Computed substitutions in a minibinder against a bacterial nucleotidyltransferase domain-containing protein

The target is a nucleotidyltransferase domain-containing protein from Bacteria, and the binder is a minibinder of 92 residues.

Target sequence: MIRLKRLPANIEQKLPELSKKLEAHEKVSSFYIFGSLATGNLRPLSDLDFAILLSKGIPKENFFEIELNLRELIESTLKTEEFDLVVLNSAPPGFSYNVLKTGKLLFCKDREQLINFRERVVKYYLDFRYFRDQFTSAFLEGIGYCGRKDR

Starting binder sequence: QVEDPQDELEDIFKDFFLSVLQGDGDAYDNFKSDVIDLFRQIEDPDELRYLLRQFRYYSFDFIDDDDDDDEDNKVLKDKFQNVFDELLDIYQ

Here is the predicted structure of the unmutated complex.
Amino acid sequence: MIRLKRLPANIEQKLPELSKKLEAHEKVSSFYIFGSLATGNLRPLSDLDFAILLSKGIPKENFFEIELNLRELIESTLKTEEFDLVVLNSAPPGFSYNVLKTGKLLFCKDREQLINFRERVVKYYLDFRYFRDQFTSAFLEGIGYCGRKDR
Amino acid sequence: QVEDPQDELEDIFKDFFLSVLQGDGDAYDNFKSDVIDLFRQIEDPDELRYLLRQFRYYSFDFIDDDDDDDEDNKVLKDKFQNVFDELLDIYQ
Repeated sequence: MIRLKRLPANIEQKLPELSKKLEAHEKVSSFYIFGSLATGNLRPLSDLDFAILLSKGIPKENFFEIELNLRELIESTLKTEEFDLVVLNSAPPGFSYNVLKTGKLLFCKDREQLINFRERVVKYYLDFRYFRDQFTSAFLEGIGYCGRKDR
Repeated sequence: QVEDPQDELEDIFKDFFLSVLQGDGDAYDNFKSDVIDLFRQIEDPDELRYLLRQFRYYSFDFIDDDDDDDEDNKVLKDKFQNVFDELLDIYQ
């Protein structure tokens, strides 16, 4: 979105150091990479995509401050601001489902938490997907779009 | 100052979803207005940047990534992109 700068050449070499620092952080429970980074197809203008599951018991009002702290840690380790970081605890279920489906788990400190999180995300996403087609059709009709006639 | 901007943003998306399913012809215009009004209440640049990221994540749920050729998805993406572009103008 605002990522017009090229990634530093040694990003993938720094991932083990980053993972170790995040694993040592008391408020981080699980760490994923996803997108081009997870598939090994990173390009100079690719997004770096990171996802974090925070430890149980952290109040929602603290998530913003914790994300800022984690962004600073990532920036100082990778020497770049060109990345996305998502806190899965408050992410929408469709986005979370995509991270779980396509991402690579680098560590997990609380297996029960992660299992419960995955089950909740999958259940909610499958329920939501059923209504998404109805939403799209109703939305397009409401704004006067009639593209389906061309089929 | 808004007490919990992310919760309010989530509620705006939920209201949009339900209004569209109920056939409200003003749903998109109301959604866009509500989002813009929320963002204009945020004074902290870090909080604005955070909330802008949340907008992108919530928008992602409405788009079927597996159907790149679907013109219906493309129209929907463009509508969310229009709101996003206006939010960037506030930020800049």

Every structure and every verdict on binding below was computed; none was measured at the bench.

The first variant carried Y57R, Y58E, I63F and L76V. In binder helix 3, Tyr57 hydrogen-bonded to the backbone of target Leu85 and packed on Val86, Pro92 and Phe95, while Tyr58 lay on Pro92. Ile63, in the following loop, only grazed Arg132, and Leu76 in helix 4 packed on Phe135 and Phe139. Predicted binding was reduced, so the starting design remained the current lead. Arg57 gained a salt bridge with Asp84 but lost the Leu85 hydrogen bond and Pro92, and sat near the like-charged Arg71. Glu58 kept only a trace of Pro92, probably because a charged side chain suits that nonpolar surface less well than an aromatic ring.

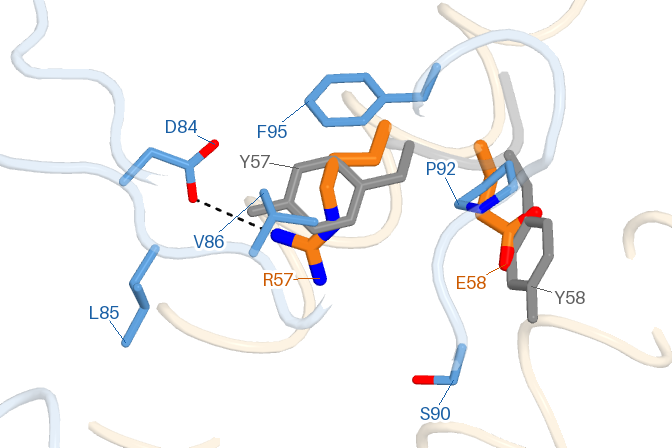
Y57R and Y58E beside target residues Asp84, Leu85, Val86, Pro92 and Phe95, with the old side chains gray, the new ones orange and the target blue. Here and below, any dashes link polar atoms that lie close in one sampled model; the discussion ignores those that don't recur across predictions.

Next came Y57F, F62Y, D64E and L76F, again on the starting design. Tyr57 and Leu76 had the contacts just described; Phe62, at the end of helix 3, packed on Phe135, and Asp64 in the loop lay against Arg132. This variant ranked far worse and was dropped. The model gave no reliable placement for the complex, so the new contacts cannot be read. Y57F does remove the hydroxyl that tyrosine needs for its hydrogen bond, which may have contributed.

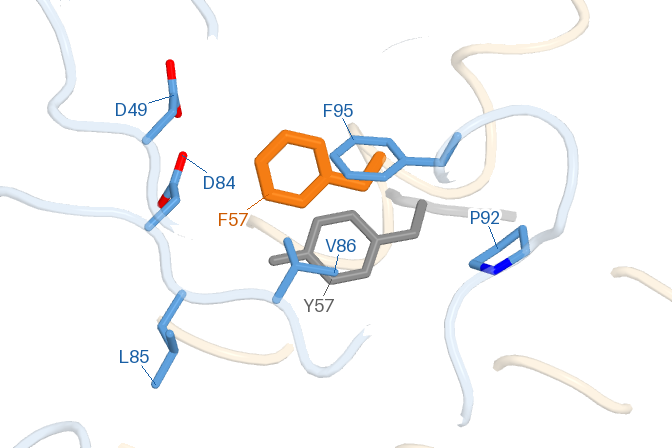
Y57F beside target residues Asp84, Leu85, Val86, Pro92 and Phe95.

E47M and Y58H were then made together in helix 3. Glu47 had packed on target Phe64, and Tyr58 on Pro92. Predicted binding improved, and this variant became the current lead. Met47 still covered Phe64 and His58 still covered Pro92, while binder Glu10 and Arg56 gained salt bridges with Lys60 and Asp84. An uncharged methionine plausibly suits the face of Phe64 better than a glutamate, though the pair was not separated.

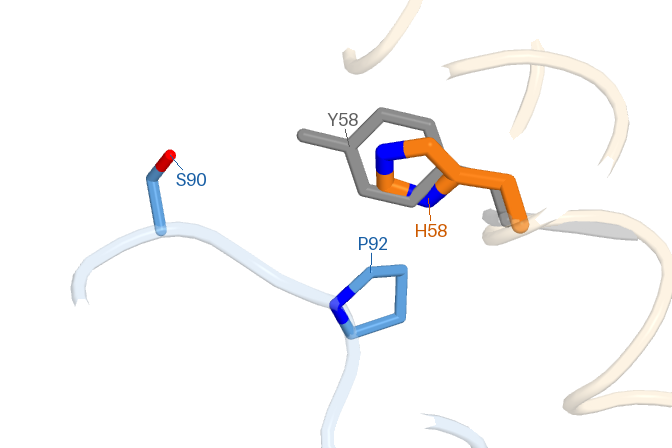
Y58H beside target residues Ser90 and Pro92.

On that lead, L21M and D61E were tried. Leu21 in helix 1 packed on Gln134 and Phe135. Asp61 in helix 3 touched Pro92, Pro93, Gly94 and Phe128, and its side chain hydrogen-bonded to the backbone of Gly94 and Phe95. Predicted binding was unchanged, and the lead stayed in place. Met21 kept both neighbors; Glu61 kept Pro92, Phe128 and the Gly94 hydrogen bond but lost the one to Phe95. Retaining the acid probably preserved the essentials.

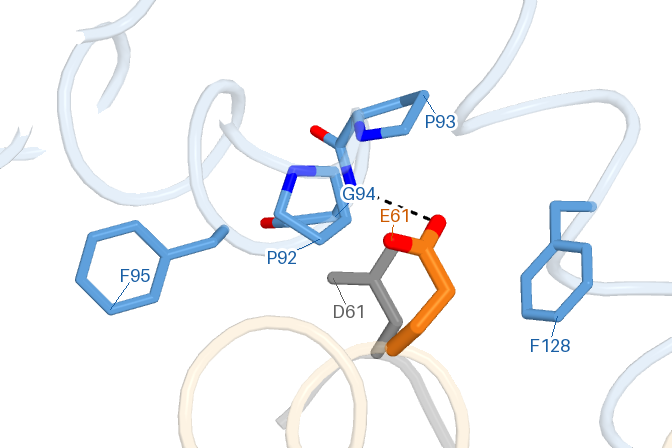
D61E beside target residues Pro92, Pro93, Gly94, Phe95 and Phe128.

Another variant combined L21F, D64P and E71D. Leu21 was as before, Asp64 packed on and formed a salt bridge with Arg132, and Glu71 in helix 4 merely brushed Tyr145. It ranked far worse and was not kept. The binder moved on the target: Phe21 had no steady contact, and Pro64 only skimmed Tyr124. The bulkier ring at 21 may have fitted poorly, but proline also removed the charge that had paired with Arg132.

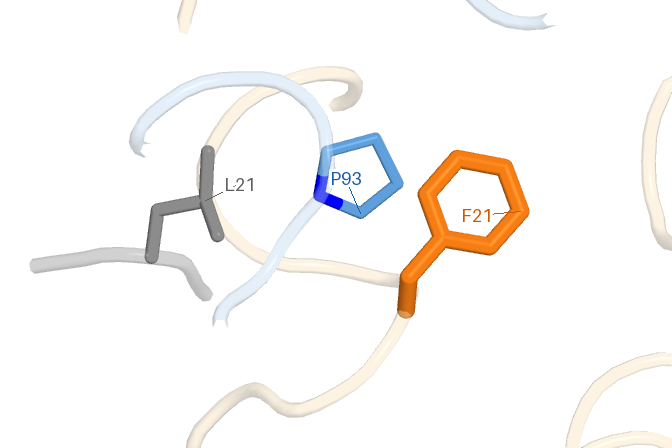
L21F near target residue Pro93, with the old binder laid onto the new pose.

F62V and L76I trimmed or reshaped two nonpolar side chains, Phe62 on Phe135 and Leu76 on Phe135 and Phe139. The variant ranked worse, leaving the lead as it was. Val62 still met Phe135, and Ile76 reached Thr136, Phe139 and Leu140, but binder Phe17 lost Phe131 and Asp61 lost Phe128. Valine's small size may have left the area around position 62 less well filled.

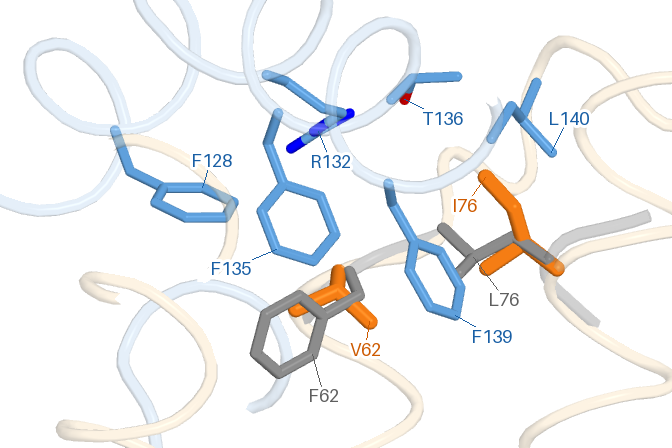
L76I and F62V beside target residues Phe128, Arg132, Phe135, Thr136, Phe139 and Leu140.

D66E, E71R, D72L and L76N followed. Asp66, in the loop, had no steady contact and Glu71 a faint one with Tyr145; in helix 4, Asp72 packed on Leu140 and Leu76 on Phe135 and Phe139. Predicted binding was reduced, and the variant was set aside. Leu72 lost Leu140, while Asn76 hydrogen-bonded to Thr136 but gave up Phe135. A likely factor is the polar asparagine facing an aromatic patch.

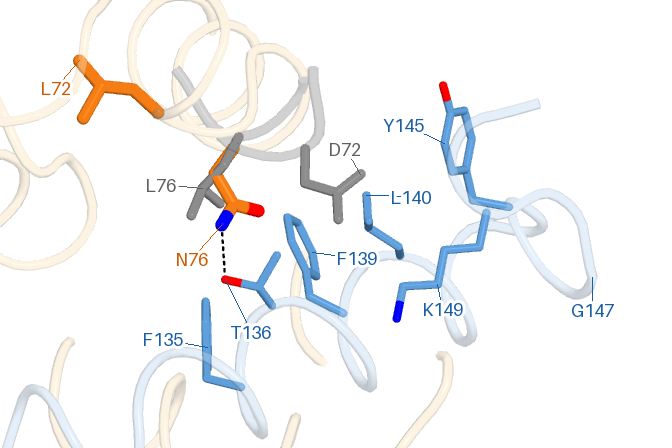
L76N and D72L beside target residues Phe135, Thr136, Phe139, Leu140 and Tyr145.

The next set was E10P, F16I and Q81N. Glu10 in helix 1 formed a salt bridge with Lys60, Phe16 packed on Phe135 and Phe139, and Gln81 in helix 4 packed on target Leu42 and hydrogen-bonded to its backbone. The result ranked far worse and was discarded. No trustworthy complex emerged, so its contacts say nothing. Proline commonly disrupts helices, and placing one within helix 1 is a plausible cause.

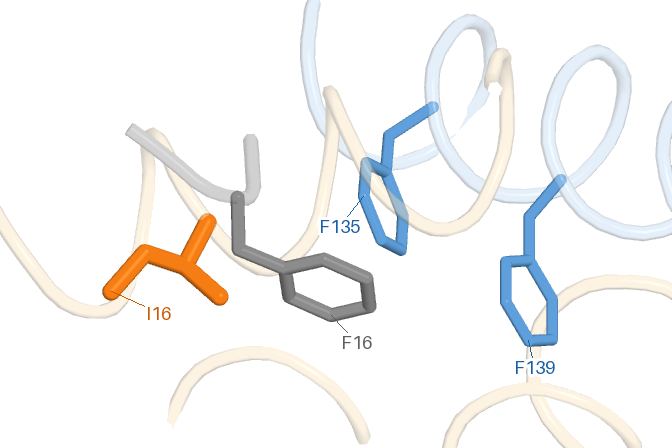
F16I near target residues Phe135 and Phe139, with the variant laid onto the earlier design's pose.

D61E returned, now with F62L, K79F and F84Y. Asp61 and Phe62 had the contacts already given; in helix 4, Lys79 packed on Phe139 and Phe84 on Leu42 and Arg43. Predicted binding improved, and all four substitutions were carried forward. Glu61 kept its hydrogen bond to the Gly94 backbone, Leu62 stayed on Phe135, and Phe79 stayed on Phe139, whereas Tyr84 lost its contacts. Binder Tyr28 gained a hydrogen bond to the Phe139 backbone and touched Gly142 and Ile143. An aromatic ring at 79 probably suits Phe139 better than a charged lysine, although no variant isolated it.

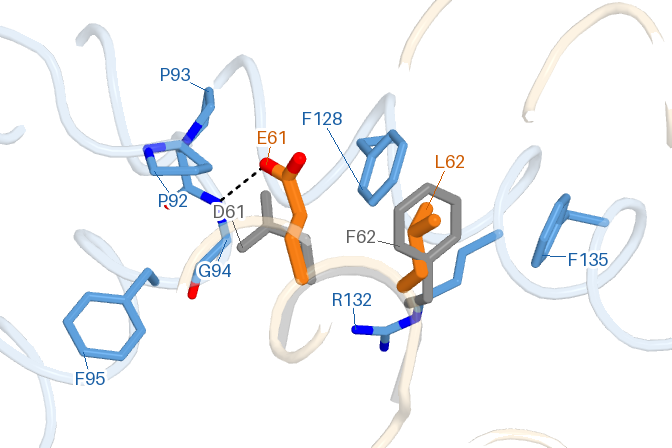
D61E and F62L beside target residues Pro92, Pro93, Gly94, Phe95, Phe128, Arg132 and Phe135.

E10K and Q92R were placed on this new lead. Glu10 now scarcely touched Lys60, and Gln92, at the end of the chain, touched nothing steadily. Predicted binding was unchanged, so neither was adopted. Neither new residue made a steady contact, and binder Asp66 lost a salt bridge with Lys101. With so little contact at either site beforehand, there was probably little to lose.

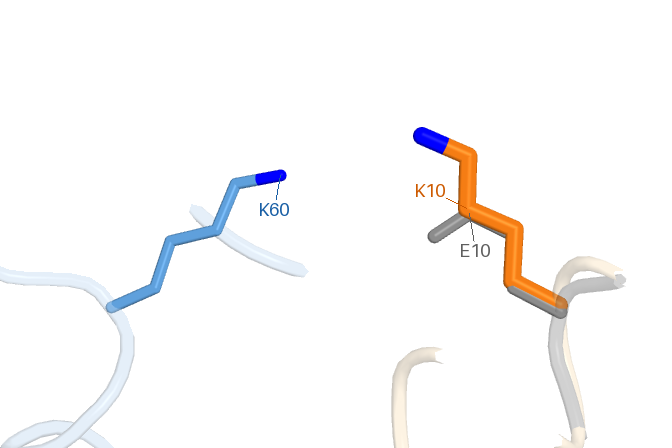
E10K near target residue Lys60.

F17M, L21H and M47R came together. Phe17 in helix 1 packed on Phe128, Phe131 and Phe135, Leu21 on Gln134 and Phe135, and Met47 on Phe64. The variant ranked worse, and the lead was retained. Met17 kept only Phe135, His21 only Gln134, and Arg47 still lay on Phe64. Polar or charged groups at 21 and 47, where nonpolar ones had met aromatic rings, may have been unfavorable.

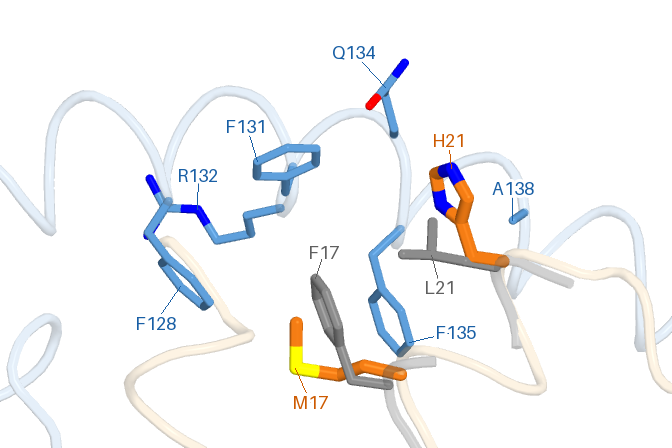
F17M and L21H beside target residues Phe128, Phe131, Gln134, Phe135 and Ala138.

Q6L and F60D were next. Gln6 in helix 1 hydrogen-bonded to Ser90, and Phe60 in helix 3 packed on Phe95 and Asn98. Predicted binding was unchanged, and the lead was not replaced. Leu6 packed on Lys60 instead, and Asp60 had no steady contact. Binder Glu61 gained Pro93, a side-chain hydrogen bond to the Phe95 backbone and a backbone hydrogen bond to Arg132, which may have offset the lost aromatic packing.

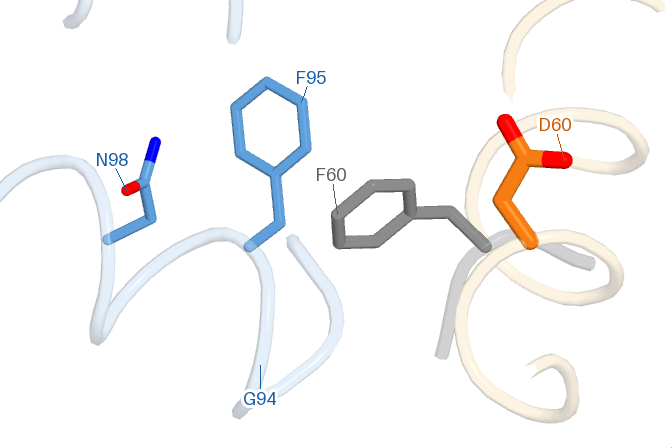
F60D beside target residues Gly94, Phe95 and Asn98.

Q1G, D26S and D65L altered three residues without steady target contacts: two in loops, at 1 and 65, and one in helix 2. Predicted binding was again unchanged, and the lead stood. Leu65 picked up Asn98, but Phe60 let go of it, so one contact probably just replaced another.

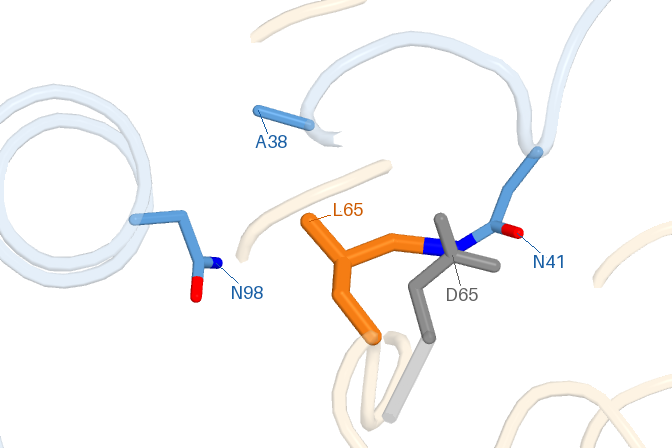
D65L beside target residues Ala38, Asn41 and Asn98.

Q6L and D65L reappeared alongside F17K. Gln6 still hydrogen-bonded to Ser90, Phe17 packed on Phe128, Phe131 and Phe135, and Asp65 was free of the target. Predicted binding improved, and all three substitutions entered the current lead. Leu6 only grazed Ser90 and Leu65 met Asn98. Lys17 lost Phe128 but kept Phe131 and Phe135, perhaps through its long, flexible chain. The contacts do not clearly explain the gain.

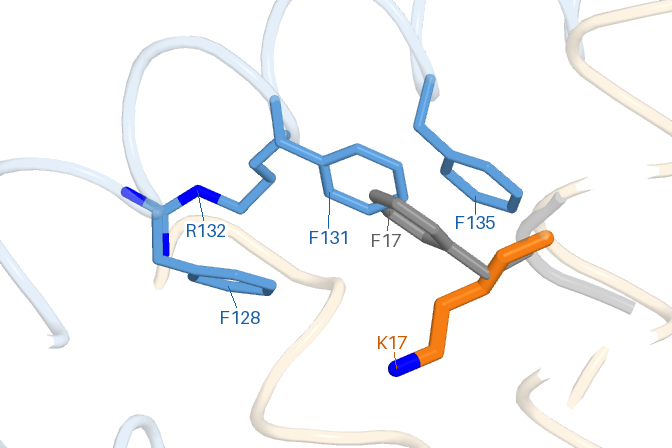
F17K beside target residues Phe128, Phe131, Arg132 and Phe135.

L21M was revisited with D67N and D68P. Leu21 now packed on Phe131 and Gln134, while the two loop aspartates touched nothing steadily. Predicted binding was unchanged, and the lead was kept. Met21 held both contacts and added Phe135; Asn67 and Pro68 remained clear of the target. Methionine, also nonpolar and similar in size, probably substitutes well for leucine here.

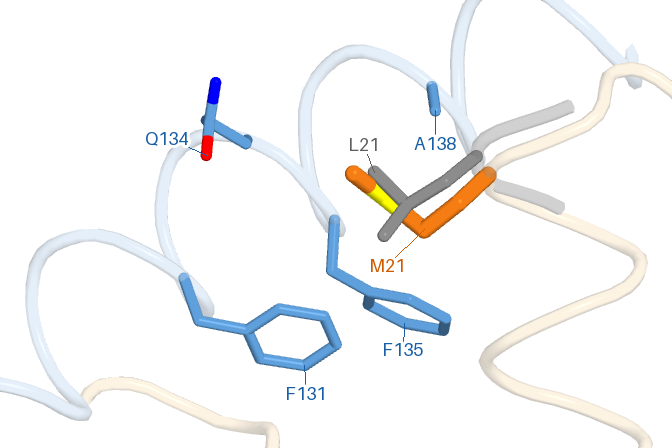
L21M beside target residues Phe131, Gln134, Phe135 and Ala138.

L21V, D46E, Y50L and D66R were also combined. Leu21 was as just described; in helix 3, Asp46 packed on Phe64 and Leu68, and Tyr50 on Phe64 and Glu67. Asp66 in the loop formed a salt bridge with Lys101. The variant ranked far worse and was rejected. Val21 met Phe131 and Phe135, Glu46 lost Phe64, and Leu50 kept both neighbors. Arg66 swapped its salt bridge for a position near the like-charged Arg129, a plausible penalty. Binder Tyr57 also lost its hydrogen bond to Leu85.

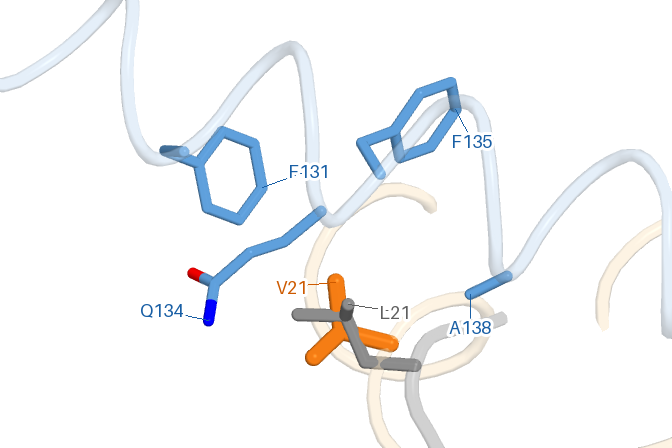
L21V beside target residues Phe131, Gln134, Phe135 and Ala138.

The best design overall was therefore the lead set by Q6L, F17K and D65L, which also carries E47M, Y58H, D61E, F62L, K79F and F84Y. It is predicted to bind far better than the starting design.

Final binder sequence: QVEDPLDELEDIFKDFKLSVLQGDGDAYDNFKSDVIDLFRQIEDPDMLRYLLRQFRYHSFELIDLDDDDDEDNKVLKDFFQNVYDELLDIYQ

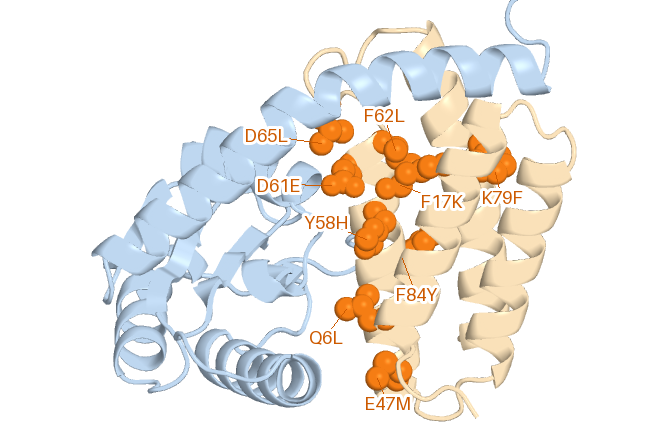
The whole final complex, with the target pale blue, the binder pale orange and the side chains that differ from the start shown as orange spheres.

For this target, the predictions favor a binder that covers the aromatic surface around Phe135 and Phe139 with nonpolar side chains: phenylalanine at 16 and 79, leucine at 76, and leucine or methionine at 21. Every replacement tried at 76 ranked worse, though always in company. Position 62 accepted leucine; valine and tyrosine appeared only in variants that ranked worse. Position 17 is less strict, since lysine featured in an improvement.

Along helix 3, they favor tyrosine at 57, which can both pack and hydrogen-bond to Leu85, an aromatic ring at 58 against Pro92, an acid at 61 near Gly94, and methionine at 47 on Phe64. Arg53, which pairs with Glu67, was never varied. An acid at 66 can pair with Lys101, but losing that bridge did not always matter.

The things to avoid are proline within helix 1, polar groups facing the aromatic patch, and positive charge at 66 near Arg129. These cautions rest on grouped substitutions and remain tentative. Positions 1, 26, 67, 68 and 92 tolerated the changes tried, and offer little leverage.